# Substitutions in an antibody Fv against ribosomal protein eL27

The target is large ribosomal subunit protein eL27, from Theria.

Target sequence: MGKFMKPGKVALVLAGHYSGGKAIIMKNIDDGTSDRPYSHSLVAGIDCYPRKAIAAMGKKKIAKRSKIKSFVTVYNYNHLMPTRYSVDIPLNKTVISKDVFRDPALKRKARREVKVKFEERYKTGKNKWFFQKLWF

Starting Fv (each chain numbered sequentially; H: is heavy, L: is light, and target residues have no prefix): VH: EVQLVESGGGLVQPGGSLRLSCAASGFTISNFDLSWVRQAPGKGLEWVSLIEKDDGSTYYADSVKGRFTISRDNSKNTLYLQMNSLRAEDTAVYYCARDKVTDDYAPSDVWGQGTLVTVSS VL: DIQMTQSPSSLSASVGDRVTITCQASQDISSPLNWYQQKPGKAPKLLIYDASSLYTGVPSRFSGSGSGTDFTFTISSLQPEDIATYYCQQSLTVRSTFGQGTKVEIK

Co-folded model of the target and the binder:
Amino acid sequence: MGKFMKPGKVALVLAGHYSGGKAIIMKNIDDGTSDRPYSHSLVAGIDCYPRKAIAAMGKKKIAKRSKIKSFVTVYNYNHLMPTRYSVDIPLNKTVISKDVFRDPALKRKARREVKVKFEERYKTGKNKWFFQKLWF
Amino acid sequence: EVQLVESGGGLVQPGGSLRLSCAASGFTISNFDLSWVRQAPGKGLEWVSLIEKDDGSTYYADSVKGRFTISRDNSKNTLYLQMNSLRAEDTAVYYCARDKVTDDYAPSDVWGQGTLVTVSS
Amino acid sequence: DIQMTQSPSSLSASVGDRVTITCQASQDISSPLNWYQQKPGKAPKLLIYDASSLYTGVPSRFSGSGSGTDFTFTISSLQPEDIATYYCQQSLTVRSTFGQGTKVEIK
Repeated sequence: MGKFMKPGKVALVLAGHYSGGKAIIMKNIDDGTSDRPYSHSLVAGIDCYPRKAIAAMGKKKIAKRSKIKSFVTVYNYNHLMPTRYSVDIPLNKTVISKDVFRDPALKRKARREVKVKFEERYKTGKNKWFFQKLWF
Repeated sequence: EVQLVESGGGLVQPGGSLRLSCAASGFTISNFDLSWVRQAPGKGLEWVSLIEKDDGSTYYADSVKGRFTISRDNSKNTLYLQMNSLRAEDTAVYYCARDKVTDDYAPSDVWGQGTLVTVSS
Repeated sequence: DIQMTQSPSSLSASVGDRVTITCQASQDISSPLNWYQQKPGKAPKLLIYDASSLYTGVPSRFSGSGSGTDFTFTISSLQPEDIATYYCQQSLTVRSTFGQGTKVEIK
């Protein structure tokens, strides 16, 4: 199997609840698994996008508008459209793994890890395109 | 100074194979995404394939997937397109292009002059 | 894949005229849209990148605008050397796509 999408690549989500959103490839399973005998990817993405804030706002209002709701899920390759772009957000791969789907507490921890890292990156002003909502 | 030169085009029968080369000068190809774009006679531009800088991830148009293989040789500063199981609809001028990828955009800023591939029985 | 619909397919204008070409994406692509000029028998040349940024060495009579799905390319005062076919290209996705092209001629 080739190098379809490397970890860190940003893809557009084409199907499901998060359709129209952007997600980061965490891990590819090019040859599938016994329970998913097709190519699929573990992804981390944005469910609710942050709102713009300006310097004239107080610290409390800026913090509220900078909140991000995240998701962690698995998609078939055909439900993802790879973009030219990658992000270097340091997501903890031991926390964000396929094993989280076996335990709701692990899944909540993984989503929290993604949320914290996305909010940290958003506040730096880097990767602005990734944090902007696309309209379908 | 910065230049791409394609070669290896020609006349080939359907089902045949051909390998295109794209020699780069004035820059290091591993620092850029590289693409093949084709143009059938009298028609518009059609993206064919891409190889990404660094680790060399590859992508293909559906019309060529499974038949064409993009590759590069960094020591020769050369991009390749191996074309197998050629069809009449593959007849086109094939351009190689350098893609300047940033955080925000990815234009093709350098193009070769093209090499003609004709697939005819 | 994202379809790029370019219009018109051809046009004729006089030297000095303002020329406008449009490009519409089948879905929101934000701003990574590029414009290329191709003269007969020659390779394409980059004119505009990221919807509105002028590439180095390109005359200021060329400009671009738009975001999302609707993009416009303008030649403010057409010159004889501007006879060419113009293409838009979305470069958001790895499977990038070109418009069908607009052939520009002098009356």

All the structures and binding effects described here come from computation, and none has been measured.

## H:L50M

H:Leu50, in CDR-H2, rests against the target's Arg84, and this variant swaps it for methionine. The prediction classifies H:L50M as affinity-reducing, so the starting design remains the incumbent, meaning the best so far.

Methionine still meets Arg84. Elsewhere, L:Leu92 picks up Thr83 and H:Tyr59 loses Pro82. Branched leucine may hold this patch in shape better than the more flexible methionine.

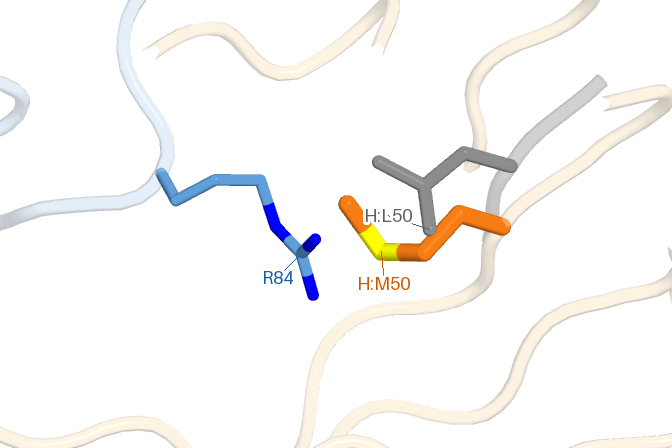
H:L50M beside Arg84, with the old side chain in gray, the new one in orange and the target in blue. Throughout, dashed lines are the polar contacts of just the one model drawn; some don't hold up in repeat predictions, and the text doesn't count them.

## L:P32R

Arginine replaces L:Pro32, a CDR-L1 residue that only grazes Tyr85. What this variant does to predicted binding is improve it, and L:P32R is carried forward.

L:Arg32 lies against both Tyr85 and Trp129. Its long chain and flat, charged guanidinium group suit aromatic faces, so the gain plausibly comes from covering rings that proline could hardly reach.

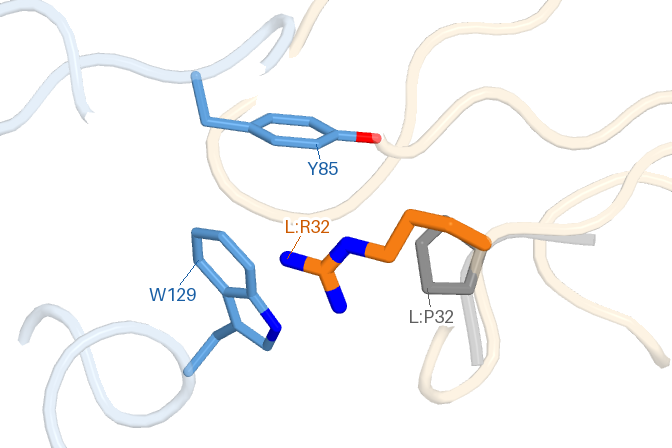
L:P32R with the target's Tyr85 and Trp129.

## H:D33Q/L:V94Q

Two residues become glutamine here. H:Asp33 in CDR-H1 forms a salt bridge with Arg84. L:Val94 in CDR-L3 shares a backbone hydrogen bond with Pro82 and nestles against Pro82, Thr83 and Arg84. The computed binding outlook for the pair is negative, and the incumbent stays.

H:Gln33 scarcely reaches Arg84. L:Gln94 gives up Pro82 and Thr83, lying against Phe4 and Arg84 and bonding to the latter through its backbone. The whole binder shifts: H:Ser57 and H:Tyr59 hydrogen-bond to Lys6 and H:Asp103 meets Asn127, while H:Leu50 and H:Asp99 stop packing against Arg84 and H:Tyr59 leaves Pro82. Either the lost salt bridge or the disturbed CDR-L3 fit could be responsible.

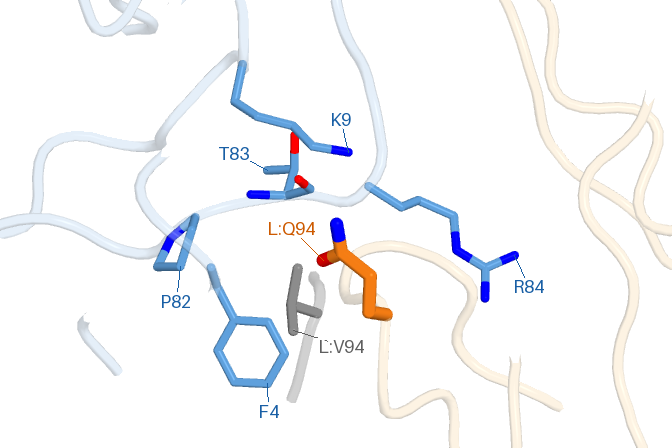
L:V94Q among the target's Phe4, Lys9, Pro82, Thr83 and Arg84.

## H:D103E

H:Asp103 in CDR-H3 makes only glancing contact with Tyr85, and glutamate lengthens it by one methylene. The substitution is predicted to boost affinity, and it joins the incumbent.

H:Glu103 hydrogen-bonds to both the backbone and the side chain of Asn127. The charge is unchanged, so extra reach is the likely explanation.

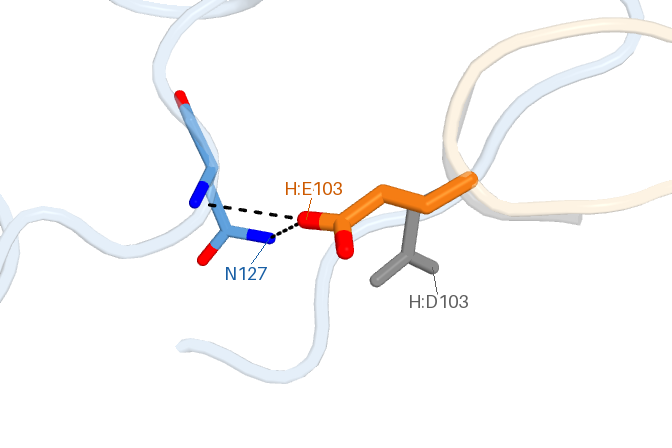
H:D103E with the target's Asn127.

## H:D55L

In the incumbent, H:Asp55 of CDR-H2 forms a salt bridge with Lys6. Putting leucine here leaves modelled binding about as it is, and the aspartate stays.

Leucine finds no stable partner. H:Thr58 also loses a backbone hydrogen bond with Lys3, and H:Tyr59 comes away from Phe4 and Pro82. That these losses cost so little suggests the target's N-terminal loop is a minor contributor.

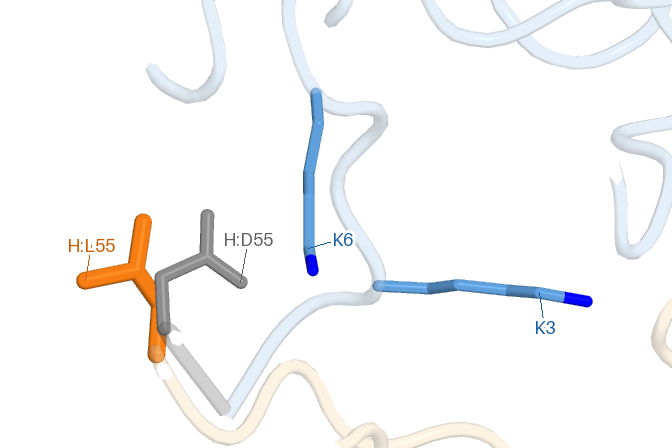
H:D55L with the target's Lys3 and Lys6.

## H:P107A

H:Pro107 in CDR-H3 has no persistent contact with the target, and this variant makes it alanine. H:P107A is classed as affinity-enhancing in the prediction and is kept.

Alanine does not engage the target either, but the backbone of neighboring H:Ala106 gains a hydrogen bond to Tyr85. H:Ser57 and H:Thr58, meanwhile, let go of Lys3. Removing proline's ring probably lets CDR-H3 settle more favorably against Tyr85.

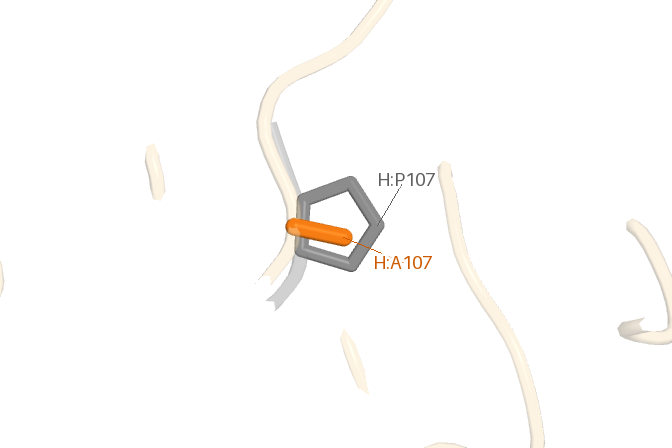
H:P107A, with no target residue near enough to be drawn.

## L:V94L

Leucine adds a carbon at L:Val94, which sits against Pro82, Thr83 and Arg84. Relative to the incumbent, the expected effect is to reduce binding, so valine is retained.

Leucine touches the same residues and keeps the backbone bond to Pro82, so the contacts do not explain the loss. One possibility is that compact, beta-branched valine better supports the local backbone shape.

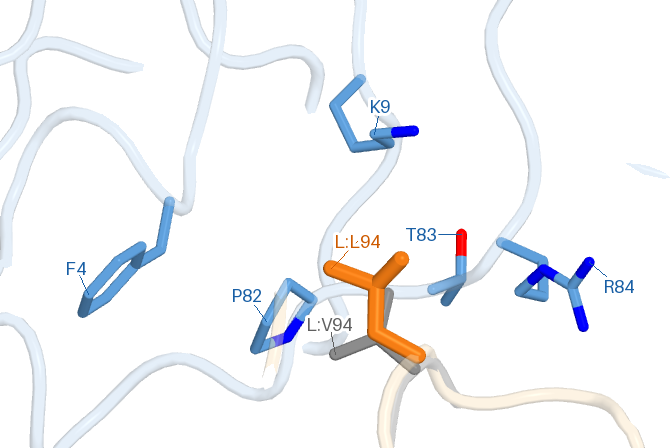
L:V94L among the target's Phe4, Lys9, Pro82, Thr83 and Arg84.

## H:D55G/L:R32P

Glycine replaces H:Asp55, which now just brushes Lys3, Phe4 and Met5. Alongside it, L:Arg32, lying on Tyr85 and Trp129, reverts to proline. The predicted outlook for binding is unfavorable, and neither substitution is kept.

H:Gly55 is barely in range of Lys6. L:Pro32 loses Trp129 and only skims Tyr85, and H:Ala106 loses both its packing and its hydrogen bond with Tyr85. The reversion is the likelier cause, given the effect of L:P32R alone, though glycine could contribute.

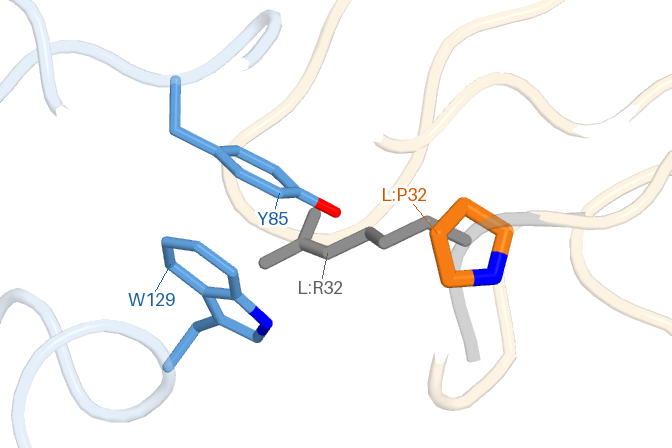
L:R32P with the target's Tyr85 and Trp129.

## H:D54Y/H:D55Q

Adjacent CDR-H2 aspartates become tyrosine and glutamine. H:Asp54 has no consistent partner in this incumbent, and H:Asp55 lightly touches Lys3, Phe4 and Met5. The pair is predicted to spare affinity without improving it, so the incumbent stands.

H:Tyr54 remains unengaged and H:Gln55 only grazes Lys6. This part of the loop seems too loosely involved for the two charges to matter much.

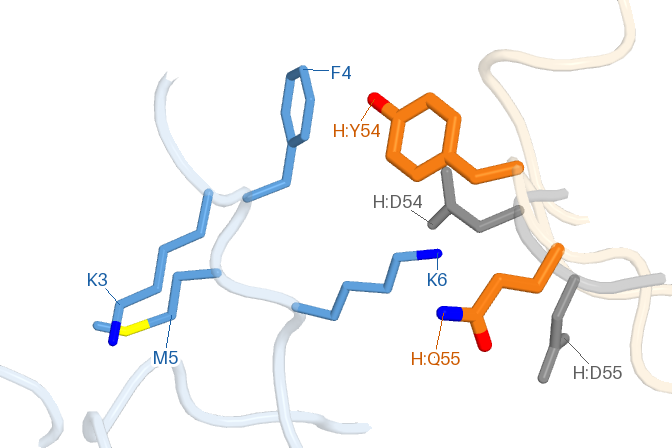
H:D54Y/H:D55Q with the target's Lys3, Phe4, Met5 and Lys6.

## H:D99R

H:Asp99 in CDR-H3 lies against Arg84 and forms a salt bridge with it. Arginine at this position greatly weakens predicted binding and is rejected.

The complex can no longer be modelled with confidence, so no new contacts can be assigned. Charge repulsion is the natural inference, since Arg84 loses an acidic partner and is offered a bulky cation instead.

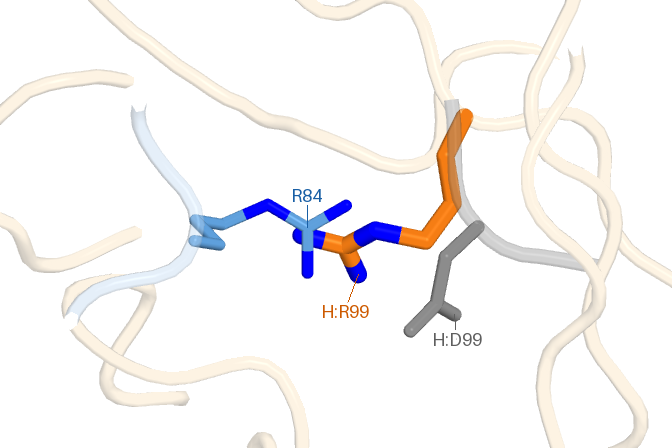
H:D99R with the target's Arg84.

## H:D99H

The same H:Asp99, paired with Arg84, now becomes histidine. The computed classification is affinity-reducing, and aspartate stays.

Histidine still packs against Arg84 and hydrogen-bonds to it, but the salt bridge is gone. H:Thr58 gains contact with Gly2 and a backbone bond with Lys3, which evidently do not compensate. Both substitutions at this position point to a need for negative charge.

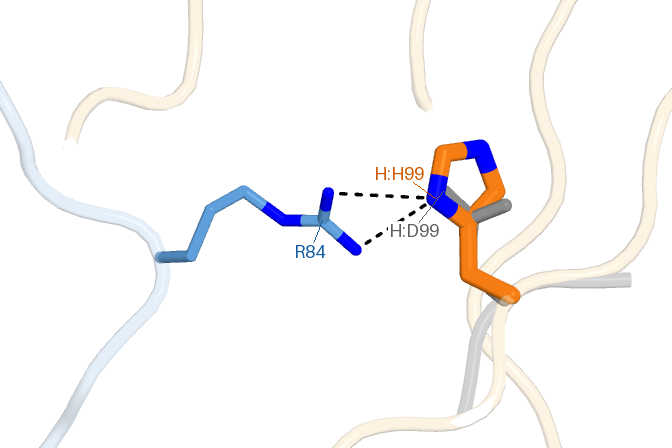
H:D99H with the target's Arg84.

## H:D55A

Alanine trims back H:Asp55, with its faint contacts to Lys3, Phe4 and Met5. What this does to modelled binding is essentially nothing, and it is not carried forward.

H:Ala55 rests on Lys6, while L:Ile2 loses Met81 and L:Leu92 loses Tyr85. These changes may be minor or may offset each other.

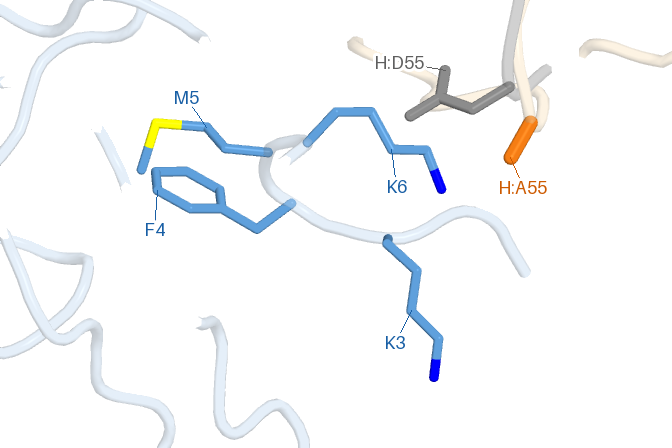
H:D55A with the target's Lys3, Phe4, Met5 and Lys6.

## H:Y105A

H:Tyr105 in CDR-H3 only skims Tyr85, and alanine removes its ring. The predicted binding outlook is neutral, so the incumbent is unchanged.

Alanine makes the same marginal contact. The ring apparently adds little to the interface, despite its place in CDR-H3.

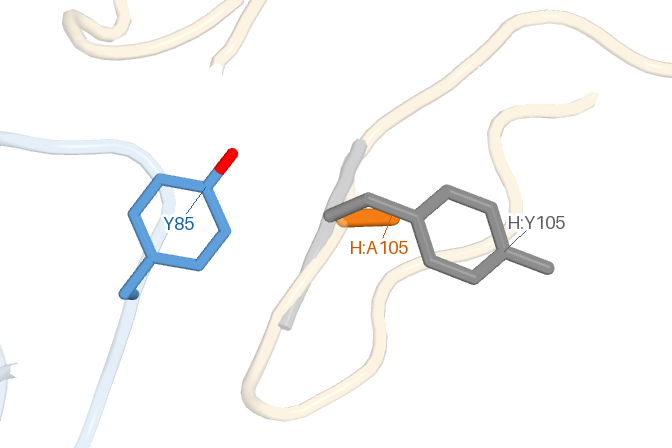
H:Y105A with the target's Tyr85.

## H:D55E

Glutamate extends H:Asp55, which sits at the fringe of Lys3, Phe4 and Met5. The substitution is expected to leave affinity much the same, and it is not adopted.

H:Glu55 hardly touches Lys6, and L:Leu92 loses its packing against Tyr85. Unlike H:Glu103, this longer acid finds no new hydrogen bond, which may be why length brings no benefit.

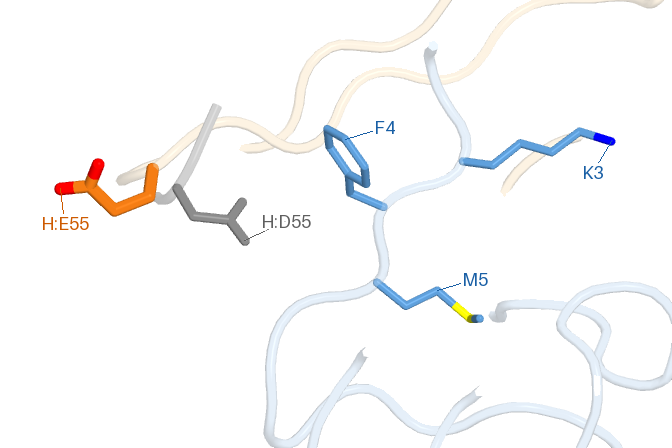
H:D55E with the target's Lys3, Phe4 and Met5.

## H:D55I/L:T93F

Isoleucine replaces H:Asp55, still loosely beside Lys3, Phe4 and Met5, and phenylalanine replaces L:Thr93, which contacts Met81 from CDR-L3. Together they strengthen predicted binding, and both enter the incumbent.

L:Phe93 spreads across Leu12, Met81 and Thr83, while H:Ile55 leans on Lys6. H:Ser57 gains a hydrogen bond to the Phe4 backbone, L:Leu92 reaches Leu134, and L:Ile2 loses Met81.

An aromatic ring covering a largely nonpolar patch is an attractive explanation, especially as the single substitutions of H:Asp55 are neutral. Neither change is tested alone, however, so the credit belongs to the pair.

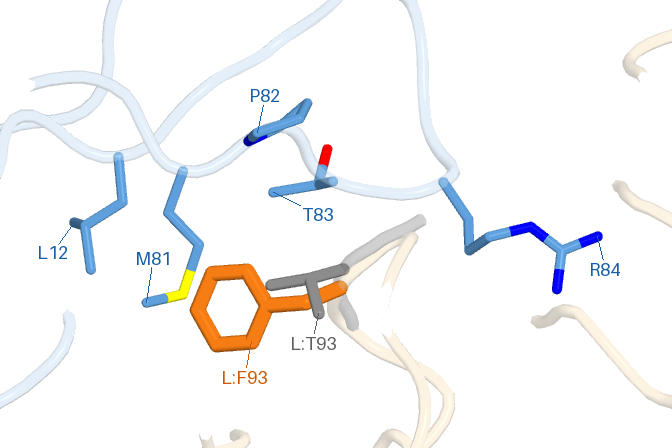
L:T93F among the target's Leu12, Met81, Pro82, Thr83 and Arg84.

## L:L92V

L:Leu92 in CDR-L3 touches Thr83, Tyr85, Trp129 and Leu134, and its backbone pairs with that of Arg84. Shortening it to valine is classed as affinity-neutral in the prediction, and leucine stays.

Valine preserves the backbone bond but packs only against Trp129. L:Asp28 gains a backbone-to-backbone hydrogen bond with Trp135 and L:Ser30 bonds to Trp129, perhaps making up for the lost packing.

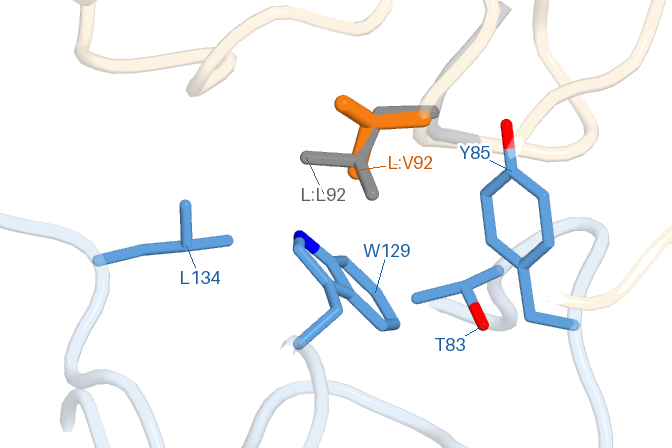
L:L92V with the target's Thr83, Tyr85, Trp129 and Leu134.

## L:R95T

Threonine replaces L:Arg95, a CDR-L3 residue without a lasting target contact. Relative to the incumbent, this does next to nothing to computed binding, and it is not kept.

Threonine is similarly unengaged, and L:Leu92 slips off Leu134. The side chain here probably has little role in recognition.

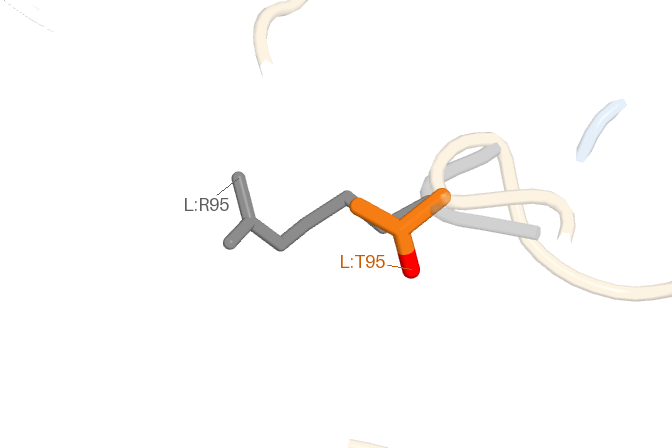
L:R95T, with no target residue close enough to show.

## The best design and what the predictions favor

The best design carries H:D55I/H:D103E/H:P107A/L:P32R/L:T93F. It is predicted to bind far better than the starting Fv, and its interface is modelled with confidence.

Final sequence: VH: EVQLVESGGGLVQPGGSLRLSCAASGFTISNFDLSWVRQAPGKGLEWVSLIEKDIGSTYYADSVKGRFTISRDNSKNTLYLQMNSLRAEDTAVYYCARDKVTEDYAASDVWGQGTLVTVSS VL: DIQMTQSPSSLSASVGDRVTITCQASQDISSRLNWYQQKPGKAPKLLIYDASSLYTGVPSRFSGSGSGTDFTFTISSLQPEDIATYYCQQSLFVRSTFGQGTKVEIK

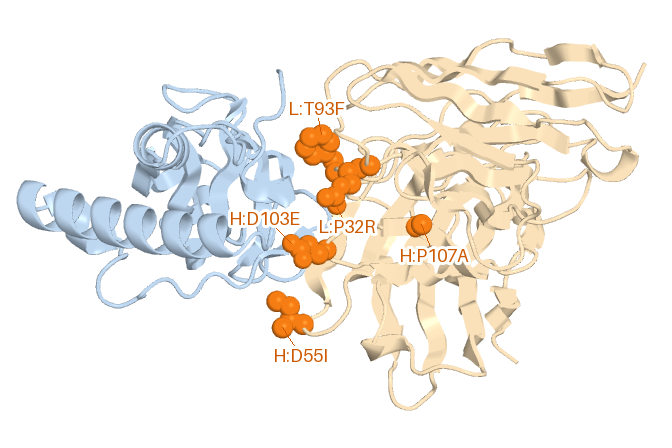
The whole final complex, with the target in pale blue, the binder in pale orange and the side chains that differ from the start as orange spheres.

The predictions favor an acidic setting for Arg84, with H:Asp33 and H:Asp99 supplying salt bridges and H:Leu50 packed alongside. The evidence is firmer for H:Asp99 than for H:Asp33, which changes only as part of a pair. CDR-L3 holds the same stretch of target through backbone hydrogen bonds from L:Ser91, L:Leu92 and L:Val94.

Around that core, the favored side chains reach additional surface: arginine at L:32 for Tyr85 and Trp129, and glutamate at H:103 for Asn127. Hydrophobic L:Phe93 and H:Ile55 are favored together, the former over Leu12 and Met81 and the latter against Lys6. Alanine is preferred to proline at H:107, probably for loop shape. H:54, H:55, H:105 and L:95 look tolerant, and L:92 accepts valine.

The changes to avoid, on these predictions, are removing or especially reversing the charge at H:99, enlarging the valine at L:94, putting methionine at H:50 and returning L:32 to proline.